Biochemist: The target is ferrous iron transport protein A from Eubacteriales: MLKLNECAIGGRYVVDSVQVDEGITRRLEALGVNEGTPVNILNKKGSGSVIIKVRGTRLALGKRLSDGITVREEHGV

The starting nanobody, numbered sequentially along its chain, is: QVQLQESGGGLVQAGGSLRLSCAASGSILSRATVGWYRQAPGKEREQVAGIGREGFTGYADSVKGRFTISRDNDTVYLQMNSLKPEDTAVYYCAAYVSYRSSGLRGKRYWGQGTQVTVSS

Predicted structure:
């Protein structure tokens, strides 16, 4: 289990949990970010922000959000 | 065991280009998430580029627009253009292979590193 900001750039992961304010959680869910959602890591910034690609859309998640999202590595073949 | 080997490092003047290569024993790189990392003296190792199993790529801000990661079957490349003295570091390739089970992290294999020195 990894925090989103611990993921490798270029990697693909699956969202395990979202531990942020309920209102923000609902907005993330509306954008397609919830438990079980696959994400790709585009970039990681020195500020702690993470840029992800979800369902074809790029999302920039600030440090607070990136610290509150945990993921697991997608099983490879 | 898996062995990764970087090549293509060297001394280059600022503004120049180098292309690094990463090869592995076996066909592991065609099925792995592969990253290029660098470590300058006295600094922490940082990831500069990554390429996923499906060909998805990503870059650190410090190199975006100048570096390009690519894969040709079992060889991964890092094309480095417009090099700056700040890019001076030992460059490592790393491969992330399959996640074994829920709760366990995948195994990461590292190369030995190749020196890149950019003079002004």

Structural biologist: All the structures and binding effects here are computed, and none is measured.

Biochemist: The first variant has aspartate in place of Glu54 in the binder's CDR2, plus phenylalanine in place of Tyr99 and tyrosine in place of Leu104 in CDR3. Tyr99 grazes the target's His75, and the other two have no steady contact. What happens?

Structural biologist: Predicted affinity rises, and all three replacements are carried forward. Asp54 forms a salt bridge with the target's Arg12 and a hydrogen bond to its Asn40. Phe99 makes no lasting contact, and Tyr104 just brushes the target's Gly76. The shorter acid may hold its charge closer to those partners, though this variant cannot separate the three contributions.

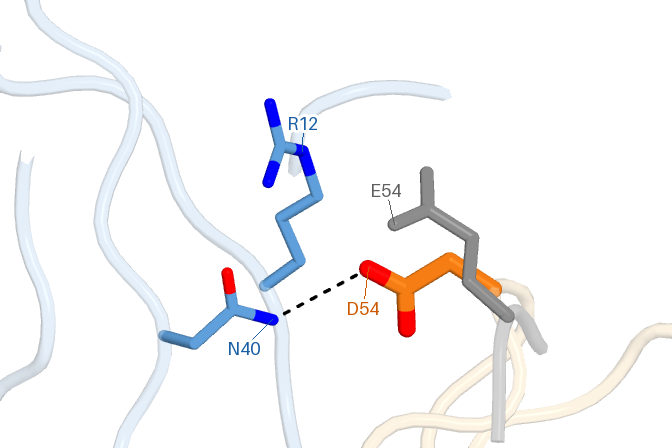
Aspartate in place of Glu54 near the target's Arg12 and Asn40, with the old side chain in gray, the new one in orange and target residues in blue. Each close-up shows one of several predicted models, with close polar atoms joined by dashes; some don't hold up in repeat predictions, and the text doesn't count them.

Biochemist: What about proline in place of Gly58? That CDR2 glycine lies lightly against the target's Ile9, Gly10, Ile41 and Leu42.

Structural biologist: The calculation strongly disfavors it and finds no reliable binding arrangement. Proline adds a ring and restricts the backbone, which may disturb the neighboring Tyr59, whose backbone hydrogen-bonds to that of the target's Leu42. Glycine stays.

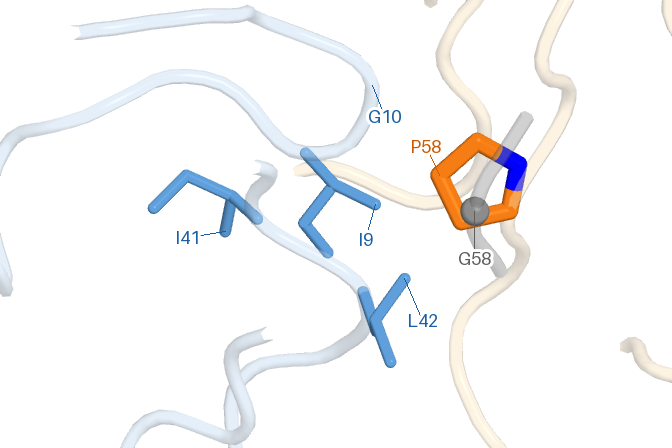
Proline in place of Gly58, with the target's Ile9, Gly10, Ile41 and Leu42.

Biochemist: In CDR3, Tyr96 packs against the target's Glu73. How does lysine in place of Tyr96 fare?

Structural biologist: Predicted affinity is about the same, so tyrosine remains. Lys96 keeps the packing and adds a salt bridge with Glu73. The attraction may be offset by the cost of pulling water off both charges and immobilizing a flexible side chain.

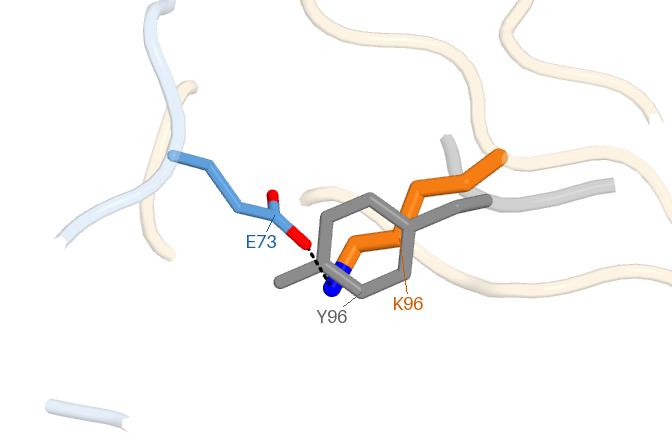
Lysine in place of Tyr96, with the target's Glu73.

Biochemist: And leucine in place of Phe99, a CDR3 residue with no stable hold on the target?

Structural biologist: The calculation is essentially indifferent, and phenylalanine is retained. Leu99 finds no steady partner either, so there is probably little at stake in this exchange of hydrophobic side chains.

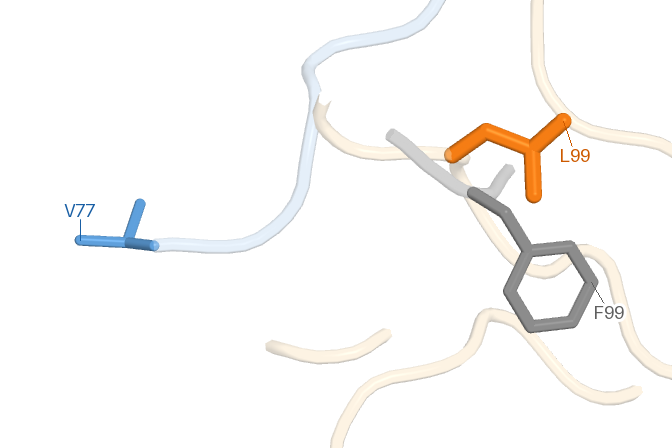
Leucine in place of Phe99, with the target's Val77.

Biochemist: Back in CDR2, Gly50 makes glancing contact with the target's Ile9 and Gly10. What does tyrosine in place of Gly50 do?

Structural biologist: It is expected to reduce affinity greatly and is dropped. The complex can no longer be modelled with confidence. Glycine's light contact probably reflects a close approach to the target, with no room for an aromatic ring.

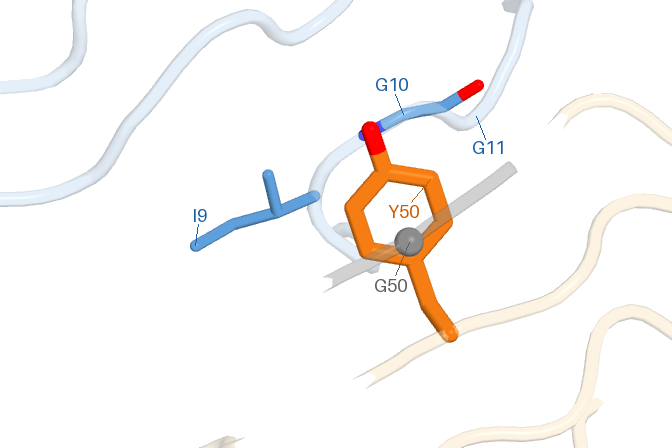
Tyrosine in place of Gly50, with the target's Ile9, Gly10 and Gly11.

Biochemist: Next come valine in place of Ile51, glutamate in place of Asp54 and tyrosine in place of Phe56, all in CDR2. On the target, Ile51 skims Ile9 and Gly10, Asp54 holds Arg12 and Asn40, and Phe56 rests on Gly10, Asn40, Leu42 and Lys53. What is the combined effect?

Structural biologist: Predicted affinity falls sharply, and none is kept. With no dependable structure, I cannot single out a cause. Each replacement is chemically conservative, but together they alter side-chain size along a loop that appears to fit closely.

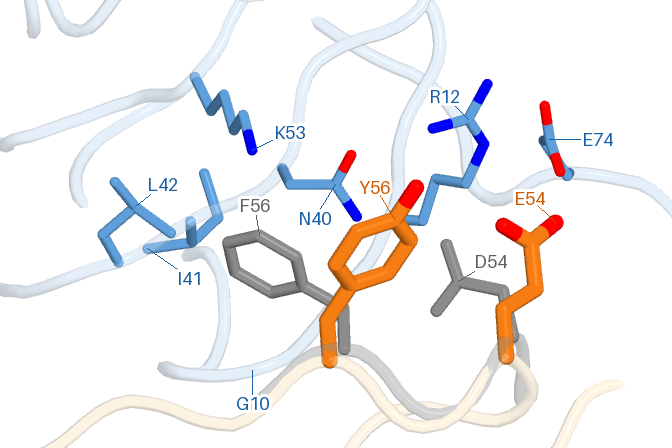
Tyrosine in place of Phe56 and glutamate in place of Asp54, with target residues including Gly10, Arg12, Asn40, Leu42 and Lys53.

Biochemist: Take alanine in place of Asp54 on its own. The aspartate pairs with the target's Arg12 and hydrogen-bonds to its Asn40.

Structural biologist: That is heavily disfavored by the calculation, so Asp54 stays. Alanine's methyl group can make neither interaction and has no steady target contact. This isolates Asp54 as important to predicted affinity, most likely through its carboxylate. Charge alone seems insufficient, since the starting glutamate did not settle on those partners.

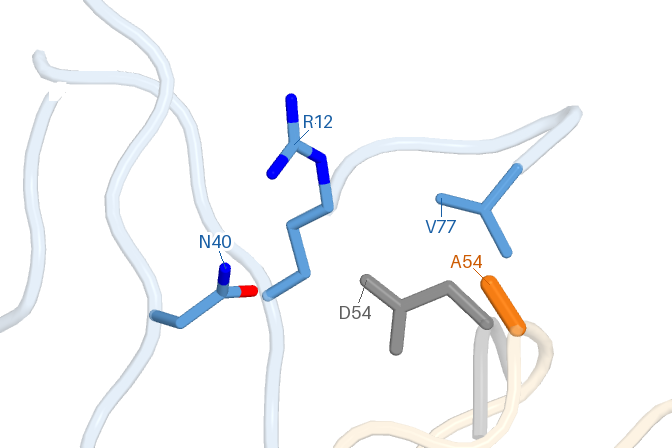
Alanine in place of Asp54, with the target's Arg12, Asn40 and Val77.

Biochemist: Another variant combines threonine in place of Asp54, serine in place of Gly58 and isoleucine in place of Phe99. Asp54 has those same partners, Gly58 grazes the target around Gly10 and Leu42, and Phe99 has no steady contact. How does it compare?

Structural biologist: A large drop in affinity is predicted, with no trustworthy placement of the binder, and the variant is set aside. Losing the charge at 54 could be enough, judging from alanine. Serine might also crowd position 58, but the effects are entangled.

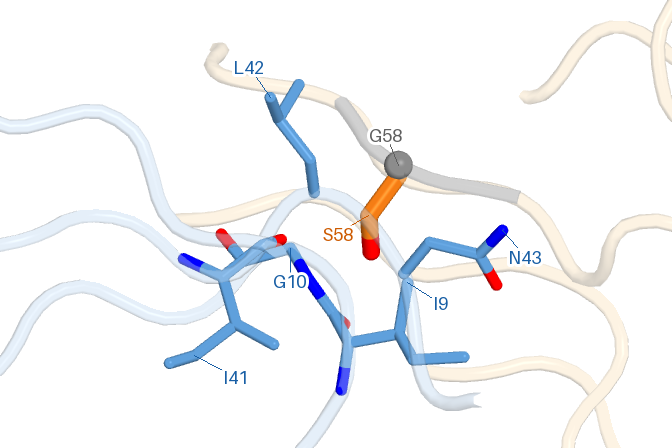
Serine in place of Gly58, with the variant laid onto the earlier design's pose beside the target's Ile9, Gly10, Ile41, Leu42 and Asn43.

Biochemist: Gly106 in CDR3 has no consistent contact with the target. What follows from proline in place of Gly106?

Structural biologist: It is expected to enhance affinity, and this becomes the best design so far. Pro106 packs against the target's Glu73, while the binder's Tyr96 leaves Glu73 and settles on the target's Ala8. The ring supplies contact surface and may also stiffen the loop in a useful shape, lowering the cost of ordering it on binding.

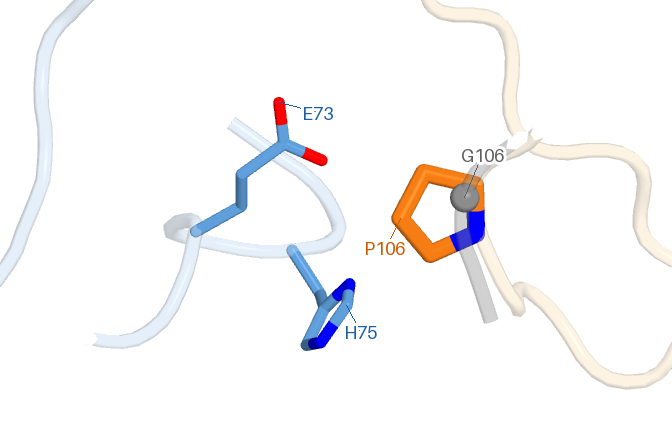
Proline in place of Gly106, with the target's Glu73 and His75.

Biochemist: What about tyrosine in place of Phe56 by itself? That adds a hydroxyl to the CDR2 ring lying on the target's Gly10, Asn40, Leu42 and Lys53.

Structural biologist: Predicted affinity falls steeply, so phenylalanine is kept. Tyr56 hydrogen-bonds to the target's Lys53 and retains the packing, except on Gly10. Elsewhere, the binder's Arg53 gains contact with the target's His75, but Pro106 loses Glu73. Accommodating the hydroxyl may shift the ring and the binder with it, at a cost the new bond does not repay.

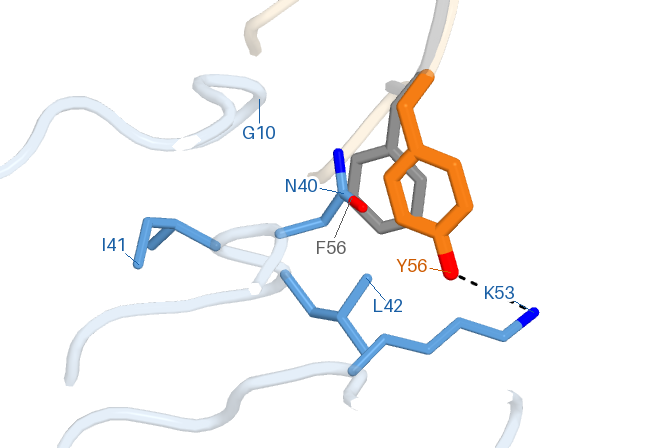
Tyrosine in place of Phe56, with the target's Gly10, Asn40, Ile41, Leu42 and Lys53.

Biochemist: Now consider arginine in place of Gly58, glutamine in place of Tyr59 and asparagine in place of Tyr96. Gly58 sits close to the target's Ile9, Gly10, Ile41 and Leu42, Tyr59 shares a backbone hydrogen bond with its Leu42, and Tyr96 packs on its Ala8.

Structural biologist: The combination is strongly disfavored by the calculation and goes no further. No convincing complex emerges. Arginine's bulk at 58 is a reasonable suspect, since every variant lacking that glycine has fared badly, but the other replacements could contribute.

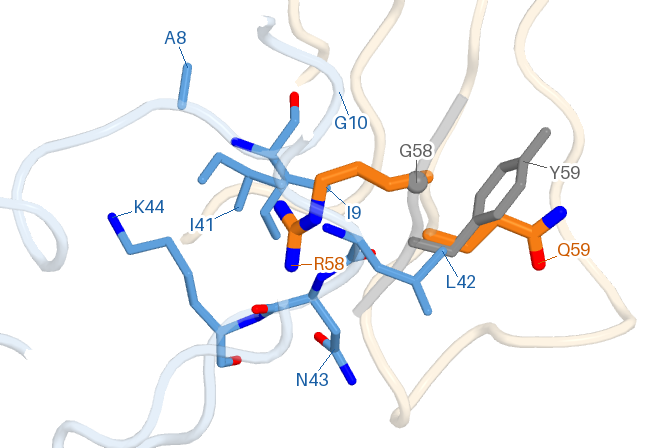
Arginine in place of Gly58 and glutamine in place of Tyr59, with the variant laid onto the earlier design's pose near target residues including Ile9, Gly10, Leu42 and Asn43.

Biochemist: Gly52 in CDR2 hydrogen-bonds to the target's Gly10, backbone to backbone. What is the effect of arginine in place of Gly52?

Structural biologist: Affinity is expected to fall a long way, and the binding geometry becomes uncertain. Glycine stays. Arginine has the backbone atoms for that bond, but its long side chain probably prevents the chains from coming close enough. The target's nearby Arg12 might also repel it.

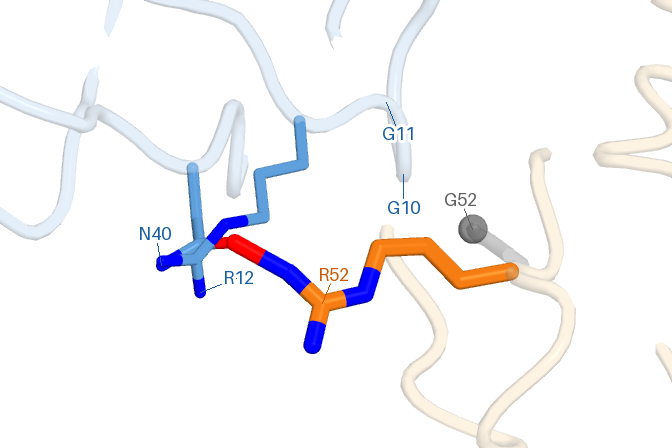
Arginine in place of Gly52, with the target's Gly10, Gly11, Arg12 and Asn40.

Biochemist: And asparagine in place of Phe56, exchanging the ring on the target's Gly10, Asn40, Leu42 and Lys53 for a small amide?

Structural biologist: Predicted affinity falls, though less severely than with tyrosine, and Phe56 remains. Asn56 hydrogen-bonds to the target backbone at Gly10 and Ile41 and packs on Asn40, but gives up Leu42 and Lys53. Both results suggest that a well-seated nonpolar ring is worth more here than added hydrogen bonds.

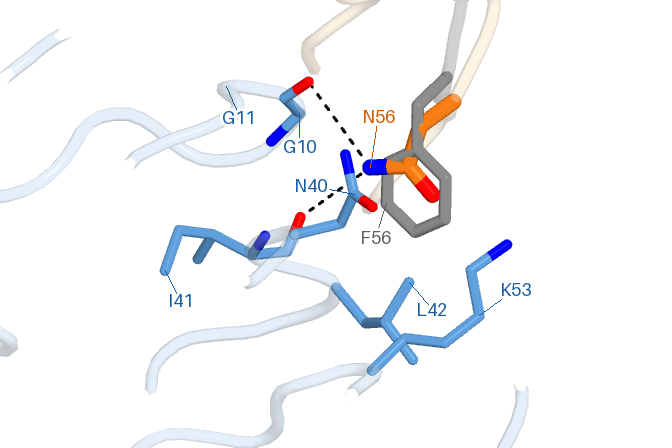
Asparagine in place of Phe56, with the target's Gly10, Gly11, Asn40, Ile41, Leu42 and Lys53.

Biochemist: Returning to CDR3, how does aspartate in place of Tyr96 do? The tyrosine currently leans on the target's Ala8.

Structural biologist: The calculation favors it, making this the best design so far. Asp96 itself only brushes the target's Ala8, Tyr13 and Glu73. However, the binder's Ser98 now hydrogen-bonds to Glu73, and its Arg105 packs on the target's Leu2 and hydrogen-bonds to the backbone of Met1. The benefit therefore looks indirect: a short side chain may let the loop settle in a way that tyrosine and lysine did not.

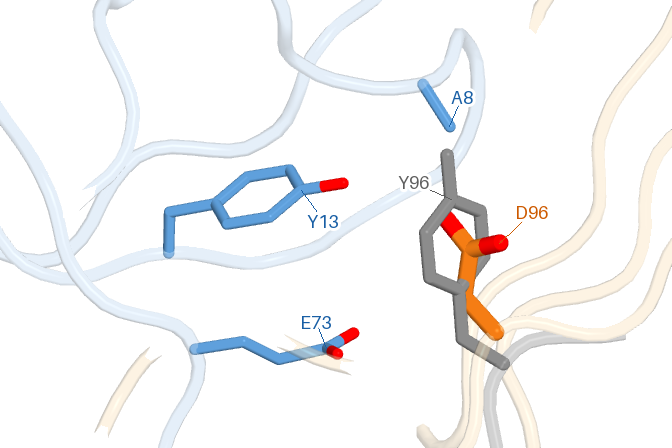
Aspartate in place of Tyr96, with the target's Ala8, Tyr13 and Glu73.

Biochemist: In this design, Tyr104 in CDR3 packs against the target's Met1, Arg72 and His75. What about arginine in place of Tyr104?

Structural biologist: Predicted affinity hardly moves, and tyrosine is retained. Arg104 has only a faint contact with Met1. The contacts don't explain why losing that packing costs so little.

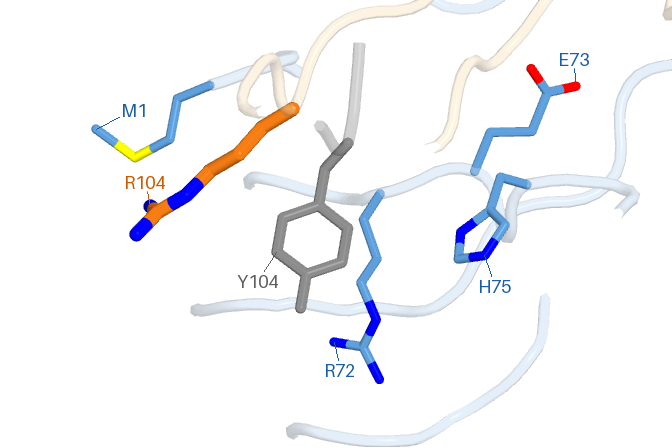
Arginine in place of Tyr104, with the target's Met1, Arg72, Glu73 and His75.

Biochemist: Then there are lysine in place of Arg31 and serine in place of Ala32 in CDR1, with lysine in place of Thr57 in CDR2. Arg31 rests on the target's Val77, Ala32 has no steady contact, and Thr57 grazes the target's Gly10 and Leu42.

Structural biologist: Affinity is expected to stay much the same, so these are not adopted. Lys31 and Ser32 have no steady partners, and Lys57 touches the same residues as threonine, just as lightly. The binder's Ser98 gains a backbone hydrogen bond with the target's Val77. These positions may be peripheral, or small effects may cancel.

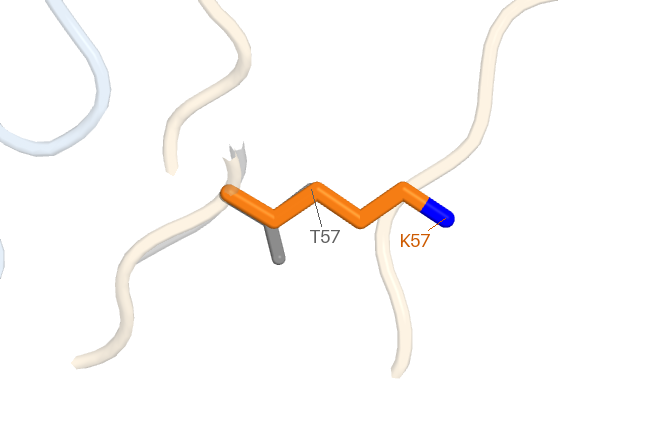
Lysine in place of Thr57, with no target residue close enough to be drawn.

Biochemist: Which design is best overall?

Structural biologist: The one carrying Asp54, Asp96, Phe99, Tyr104 and Pro106. Its interface is modelled with confidence, and its predicted affinity is far above that of the starting design: QVQLQESGGGLVQAGGSLRLSCAASGSILSRATVGWYRQAPGKEREQVAGIGRDGFTGYADSVKGRFTISRDNDTVYLQMNSLKPEDTAVYYCAADVSFRSSGYRPKRYWGQGTQVTVSS

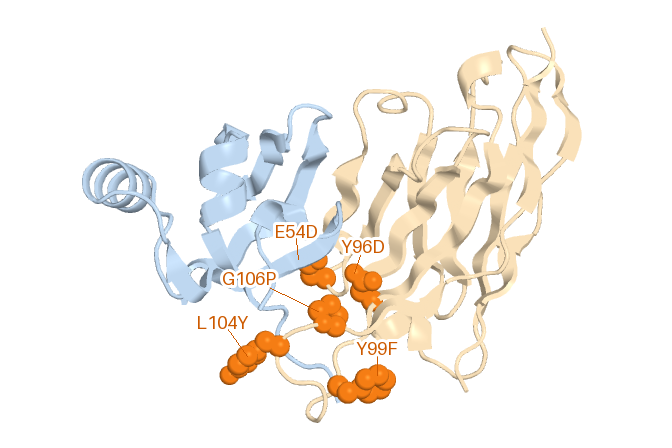
The whole final complex, with the target in pale blue, the binder in pale orange and the side chains that differ from the start as orange spheres.

Biochemist: So what does this target want from a binder?

Structural biologist: The predictions favor a closely fitting CDR2. That means aspartate at 54 for the target's Arg12 and Asn40, phenylalanine at 56 for the patch around its Leu42, and glycines at 50, 52 and 58. The backbones of binder residues 52 and 59 bond to the target's Gly10 and Leu42. In the framework, Gln47 meets the target's Ala8 and Ile9, and Asp61 meets its Asn43 and Lys45, though neither was varied.

In CDR3, they favor a short aspartate at 96 and proline at 106. In that setting, Ser98 and Pro106 engage the target's Glu73, while Arg105 reaches its Met1 and Leu2 and forms a salt bridge with its Glu6. Binder positions 31, 32, 57, 99 and 104 tolerate the alternatives tried.

The calculations argue against crowding the CDR2 glycines, removing the charge at 54 or putting polar groups at 56, even when they bring a new hydrogen bond.